Designing a minibinder against CysO-cysteine peptidase

The target was CysO-cysteine peptidase, a bacterial enzyme, and the sequence used may represent only one domain of it: MDEERFYLPQALLQAIIDHARRDDPLEACGALAGQGSHARRVYPLTNTMRSPYRYMTDPKELYRAIKDAEKSGMEIIAFYHSHTHTPAYPSQTDVRLATWPEAYYLIVSLQDKASPTVRAFRIHDGRVREVPLEVVPSPQG

The binding site was a surface formed mostly of helices and loops, where aromatic, aliphatic and proline side chains lay among threonines and charged residues. The structures and outcomes here were all computed, so every effect on binding should be read as a prediction, not a measurement.

The starting binder was a helical protein of 83 residues: MSRAEELEKGVEELIELIREFGKNGMTELFKFAIAAFVREKFGDEPEVFQAAYMFLLQVYKGYDVEDVVRRLKRFLRDYRKAQ

Here is the predicted structure of the unmutated complex.
Amino acid sequence: MDEERFYLPQALLQAIIDHARRDDPLEACGALAGQGSHARRVYPLTNTMRSPYRYMTDPKELYRAIKDAEKSGMEIIAFYHSHTHTPAYPSQTDVRLATWPEAYYLIVSLQDKASPTVRAFRIHDGRVREVPLEVVPSPQG
Amino acid sequence: MSRAEELEKGVEELIELIREFGKNGMTELFKFAIAAFVREKFGDEPEVFQAAYMFLLQVYKGYDVEDVVRRLKRFLRDYRKAQ
């Protein structure tokens, strides 16, 4: 068990991509809740910067997401945002702002708008490590 | 006082608030008061504003206060070097 993966239900992957497309040309952002490395719920958040180059989550929305996840026995395990014109890889600003302990960071790239890519990362002490993203069947709703 | 000195002072005040938050246990009341402080002090510094909110939410979530303070100080150091 020494290979790490982030497990993302297909419905959540689609929700993240849809969010990024809907907000394009502005960056989209949000959070994922679940347990360990298994995402179970997506929380789209408002980008209060309203910018194609930067994002800032709404603190009240994030707080509500944290409380909602707790009520369902989950934790926030990942954050995502979109890059509207650059590859799915963290910028230096993204690395500096990766401040949630043990979180995964997902980036949706719309560099090719017809074929978005999503990649997952761990970011620790300024170091970026890509984690394989495994898309799994969505659980019964 | 210089811009850099104002930022450092604001962060020290935030640290004091975070420590009081951990002691008092009145999360909703302190949330509003601290959020207003963060907007006032860091509203012109988007990266600091976002980081401050993220660290506050970690305190609310129950993360160890002194660990959060240590990471906030590291964030500020790295932010200033990037300026």

Its third helix supplied most of the interface, setting Met54 and Leu57 against target Leu62 and Trp100, with helices 2 and 4 contributing alongside. Each step altered the reference, meaning the best design so far, which at first was the starting binder.

1. The binder with Lys31Leu was predicted to bind the target far more avidly than the reference. On helix 2, the lysine had only grazed target Tyr63, whereas the leucine rested against that ring, and binder Phe32 now joined it. A nonpolar side chain probably made a better cover for the aromatic surface than a flexible, charged one. This design became the reference.

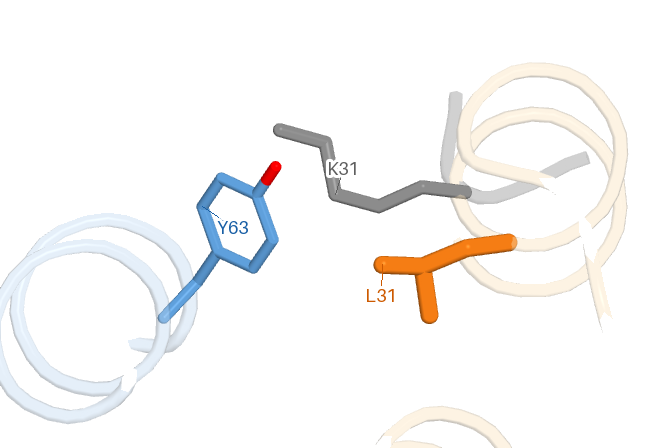
Lys31Leu beside target Tyr63, with the old side chain in gray, the new one in orange and the target in blue. Dashes in these pictures mark polar contacts in a single prediction; a bond that most other predictions lack is treated as absent in the text.

2. Under Arg74Lys, modelled binding was essentially unaffected. The arginine, on helix 4, had formed a salt bridge with target Asp125 and a hydrogen bond to its backbone, while the shorter lysine hardly reached it. These bonds apparently added little, as often happens where water competes for charged groups. The reference stood.

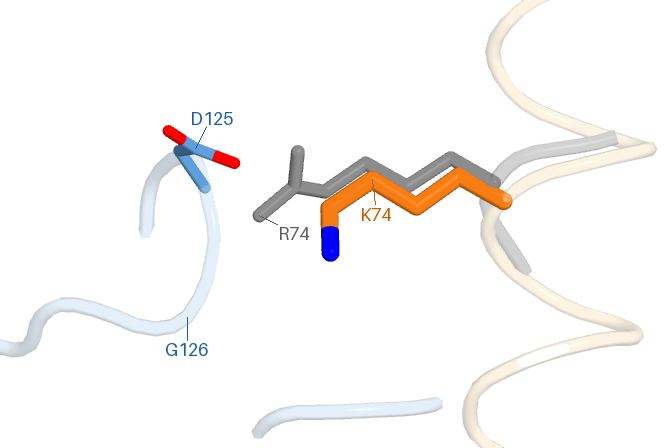
Arg74Lys near target Asp125 and Gly126.

3. Once Tyr60Arg and Arg74Ser were in the sequence, predicted affinity was lower. On helix 3, Arg60 kept the tyrosine's contact with target Tyr63 and paired with target Glu70, but it also brought positive charge close to target Lys67. Binder Ser74 made no lasting contact, and binder Lys61 came away from target Ile66. Given step 2, repulsion or the missing ring at position 60 seemed the likelier cause, though neither substitution was tested alone. Both were dropped.

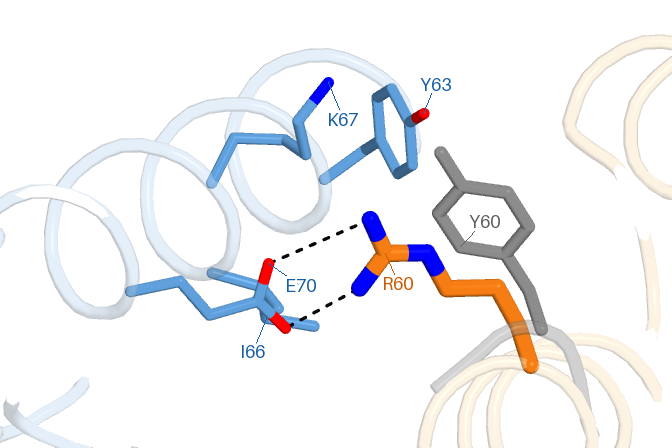
Tyr60Arg among target Tyr63, Ile66, Lys67 and Glu70.

4. The binder with Arg74Ile was expected to bind about as avidly as the reference. Isoleucine gave up all of the arginine's interactions with target Asp125, while binder Tyr53 gained contact with target Thr57. This suggested that even the charge at position 74 was dispensable. The substitution was not kept.

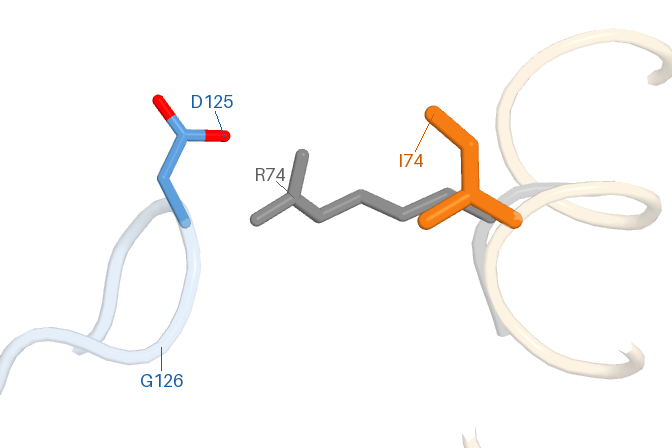
Arg74Ile near target Asp125 and Gly126.

5. Under Ala51Leu, computed binding was worse. The alanine on helix 3 had just brushed target Leu97, and the leucine pressed against both Leu97 and Thr99. However, binder Phe75 lost its hold on target Arg96 and Leu97, so the added bulk may have displaced a more valuable contact. Alanine stayed.

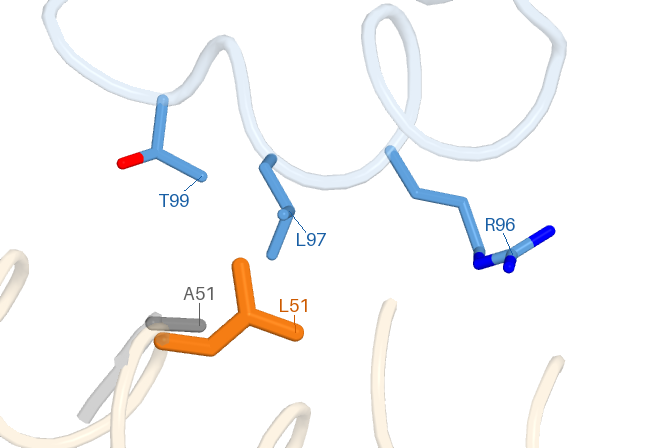
Ala51Leu with target Arg96, Leu97 and Thr99.

6. With Lys61Ala and Phe75Leu in the sequence, predicted affinity fell. Lys61 on helix 3 had lain against target Ile66, and Phe75 on helix 4 against target Arg96 and Leu97. Both smaller replacements only skimmed the surface. The lost packing plausibly outweighed new contacts elsewhere, including a salt bridge from binder Glu28 to target Lys67, but the cost could not be divided between the two substitutions. Neither was retained.

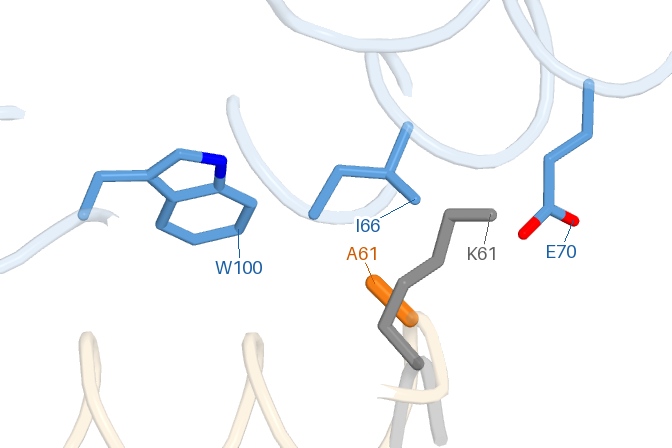
Lys61Ala with target Ile66, Glu70 and Trp100.

7. The binder with Tyr53Arg and Ala82Leu was predicted to bind far less avidly than the reference. Tyr53 on helix 3 had leaned on target Pro59 and hydrogen-bonded to both the side chain and backbone of target Thr57. Ala82 on helix 4 had scarcely met target Arg96. The variant could not be placed reliably on the target, so blaming the lost tyrosine was only an inference from the old contacts. Both substitutions were discarded.

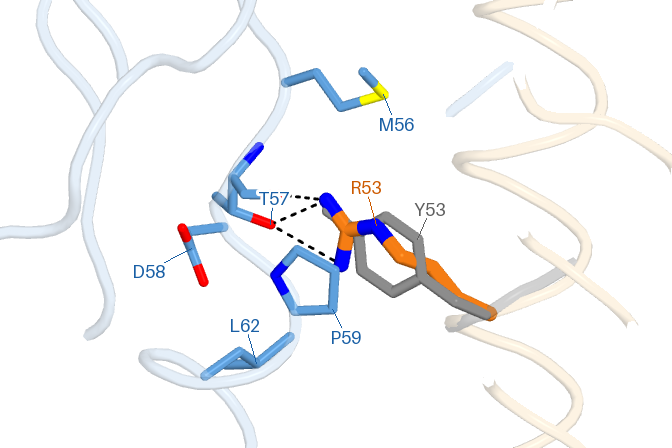
Tyr53Arg with target Met56, Thr57, Pro59 and Leu62.

8. Under Ala35Met, modelled binding was better. The alanine on helix 2 had made no consistent contact, but methionine extended to target Pro59. Its long, nonpolar side chain likely helped bury the proline ring. This design, also carrying Leu31, became the reference.

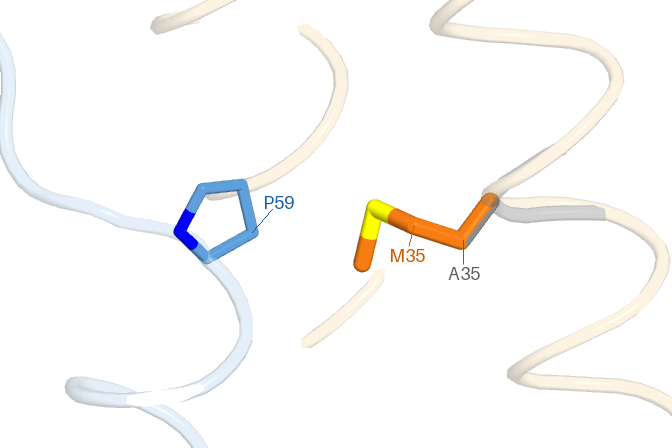
Ala35Met beside target Pro59.

9. Once Tyr53Arg and Arg74Met were introduced, predicted affinity was far lower. Binder Tyr53 had engaged target Met56, Thr57 and Pro59, and binder Arg74 had paired with target Asp125. No dependable bound arrangement emerged to show the new contacts. Because position 74 had tolerated single substitutions and Tyr53Arg was shared with step 7, suspicion fell on replacing the ring with a charge. The reference was unchanged.

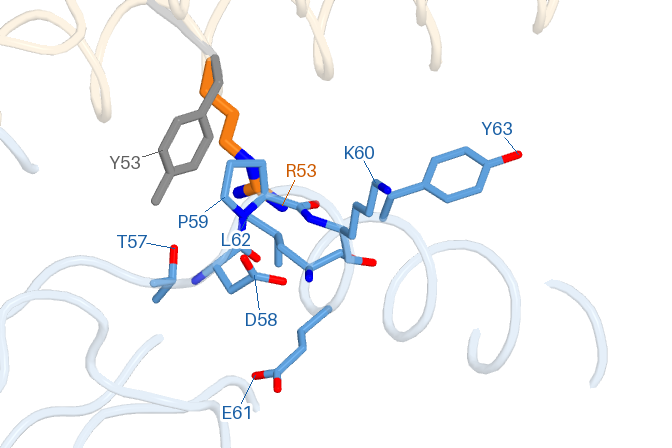
Tyr53Arg, with the variant laid onto the earlier design's pose, near target Thr57, Pro59, Lys60 and Tyr63.

10. The binder with Glu28Leu was expected to bind less avidly than the reference. Leucine at this helix 2 position still touched target Tyr63 but could not make the glutamate's hydrogen bond to it, and binder Phe49 parted from target Pro59. The target tyrosine seemed to favor a polar partner here, in addition to the nonpolar cover from binder Leu31. Glutamate stayed.

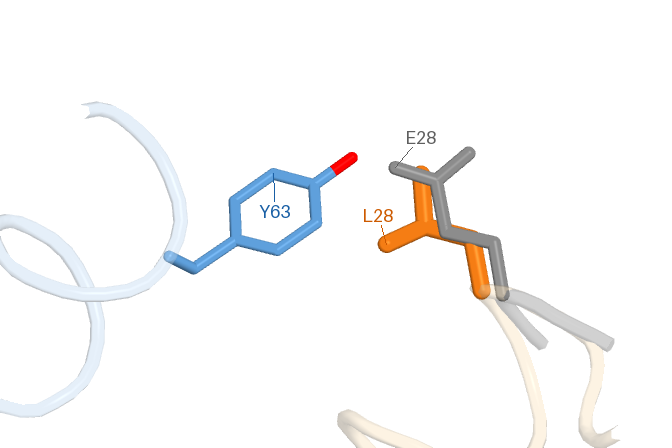
Glu28Leu beside target Tyr63.

11. Under Glu28Lys and Arg74Trp, computed binding was worse. Binder Lys28 remained against target Tyr63 without the hydrogen bond, and Trp74 lost the link to target Asp125. Target Arg96 gained a salt bridge from binder Asp78 and contact with binder Tyr79, evidently without making up the difference. The result fitted step 10, although it did not isolate position 28, and the pair was dropped.

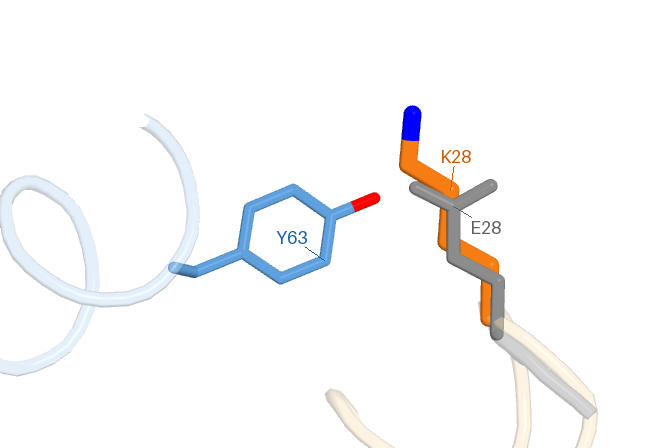
Glu28Lys beside target Tyr63.

12. With Tyr79Trp in place, predicted affinity was about the same. Either ring at this helix 4 position made only glancing contact with target Arg96, so the larger one apparently found nothing more to cover. Tyrosine stayed.

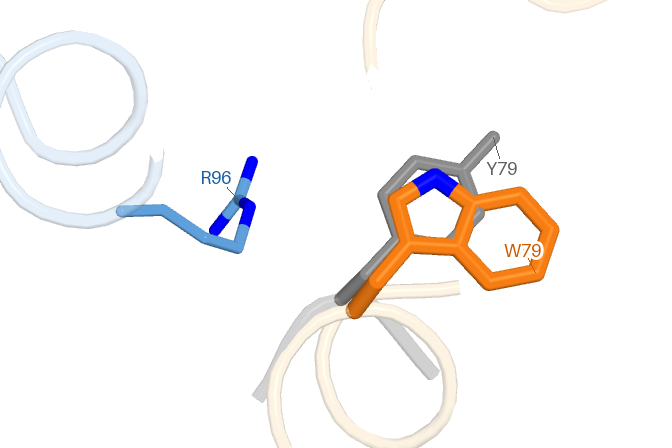
Tyr79Trp near target Arg96.

13. The binder with Met35Tyr was predicted to bind roughly as avidly as the reference. Tyrosine sat against target Pro59 as methionine had, suggesting that reach mattered more than exact shape. Binder Tyr60 gained a hydrogen bond to target Lys67, while binder Phe49 left target Pro59. Methionine was retained.

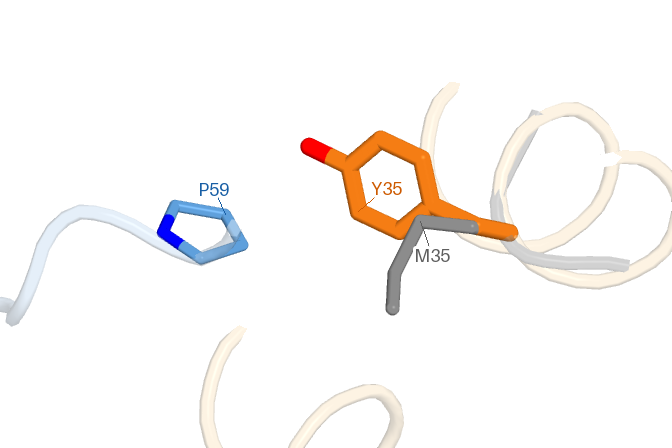
Met35Tyr beside target Pro59.

14. Under Phe75Met, modelled binding was worse. The phenylalanine had spanned target Arg96 and Leu97, whereas methionine only brushed Arg96, and binder Glu47 lost a hydrogen bond to target Thr93. Together with steps 5 and 6, this suggested that the patch favored a broad, flat ring seated against it. Phenylalanine stayed.

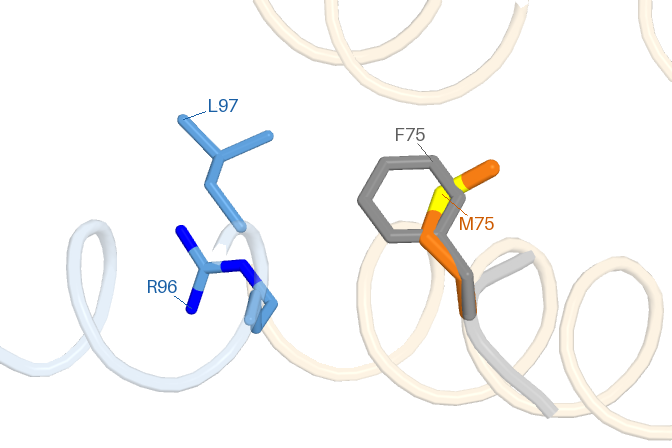
Phe75Met with target Arg96 and Leu97.

15. Once Gly22Ile and Phe49Gln were in the sequence, predicted affinity was far higher. Position 22 on helix 1 had no persistent target contact before or after. On helix 3, Gln49 kept contact with target Met56 but not Pro59, and neighboring Gln50 gained hydrogen bonds to the side chain and backbone of target Thr57. Binder Asp78 came away from target Arg96. Glutamine may have let its neighbor settle into place, and isoleucine may have steadied the binder's fold, but neither could be credited separately. Both entered the reference.

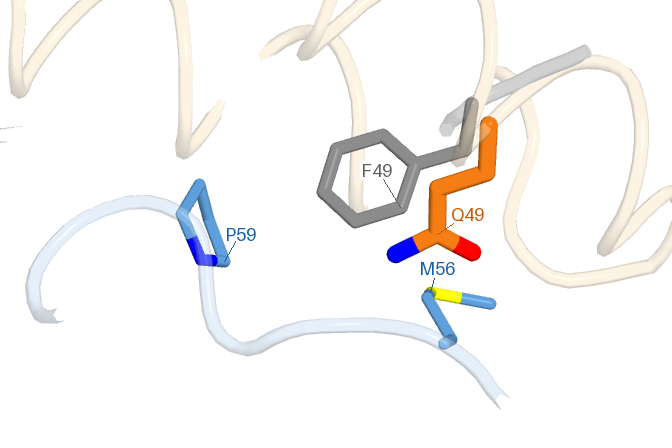
Phe49Gln with target Met56 and Pro59.

16. The binder with Lys61Ile was expected to bind about as avidly as the reference. Isoleucine preserved the lysine's packing against target Ile66 and Trp100 but lost its salt bridge to target Glu70, while binder Arg71 gained contact with target Pro101. Hydrocarbon bulk may therefore have mattered more here than charge. Lysine stayed.

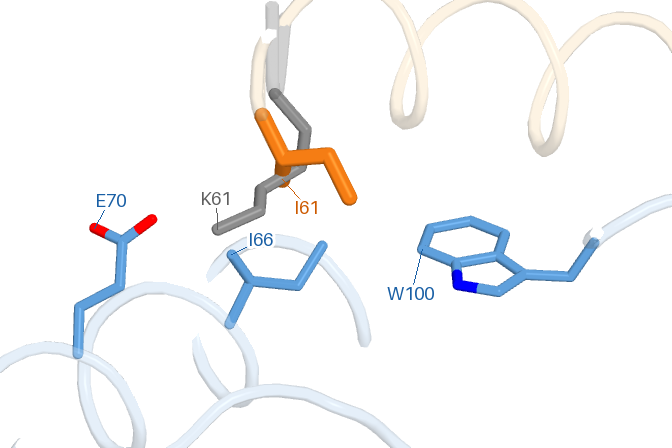
Lys61Ile with target Ile66, Glu70 and Trp100.

17. Under Tyr63Phe, in the binder's loop between helices 3 and 4, predicted binding was essentially unaffected. The ring remained on target Pro101 and also met target Trp100, and binder Arg71 again reached Pro101. The hydroxyl appeared unnecessary, but removing it brought no clear benefit, and the reference stood.

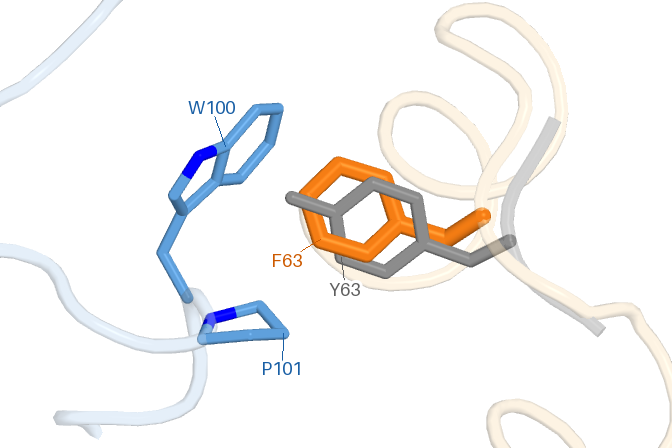
Binder Tyr63Phe with target Trp100 and Pro101.

The best design overall came from step 15 and carried Gly22Ile, Lys31Leu, Ala35Met and Phe49Gln. It was predicted to bind far better than the starting binder, with a confidently modelled interface.

Its sequence was: MSRAEELEKGVEELIELIREFIKNGMTELFLFAIMAFVREKFGDEPEVQQAAYMFLLQVYKGYDVEDVVRRLKRFLRDYRKAQ

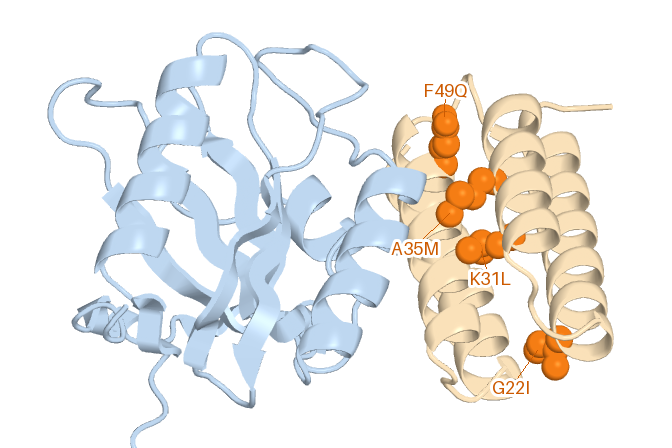
The final complex, with the target in pale blue, the binder in pale orange and the side chains that differ from the start as orange spheres.

The predictions favored a binder that extended nonpolar cover around helix 3 while keeping selected hydrogen bonds. At the center, binder Met54 and Leu57, which were never varied, lay against target Leu62 and Trp100. Target Tyr63 was best served by leucine at binder position 31 and a hydrogen-bonding glutamate at 28. Target Pro59 favored a large side chain at binder position 35, either methionine or tyrosine, and apparently the tyrosine at 53. Target Arg96 and Leu97 favored the ring of binder Phe75. Binder Ile22 and Gln49 were favored as a pair, accompanied by hydrogen bonds from Gln50 to target Thr57.

Binder positions 63 and 79 each accepted another aromatic residue, 61 accepted isoleucine, and 74 did not need its salt bridge. The predictions argued against leucine at binder position 51, giving up the hydrogen bond at 28 or the ring at 75, and, on the evidence of paired substitutions only, arginine at 53 or 60.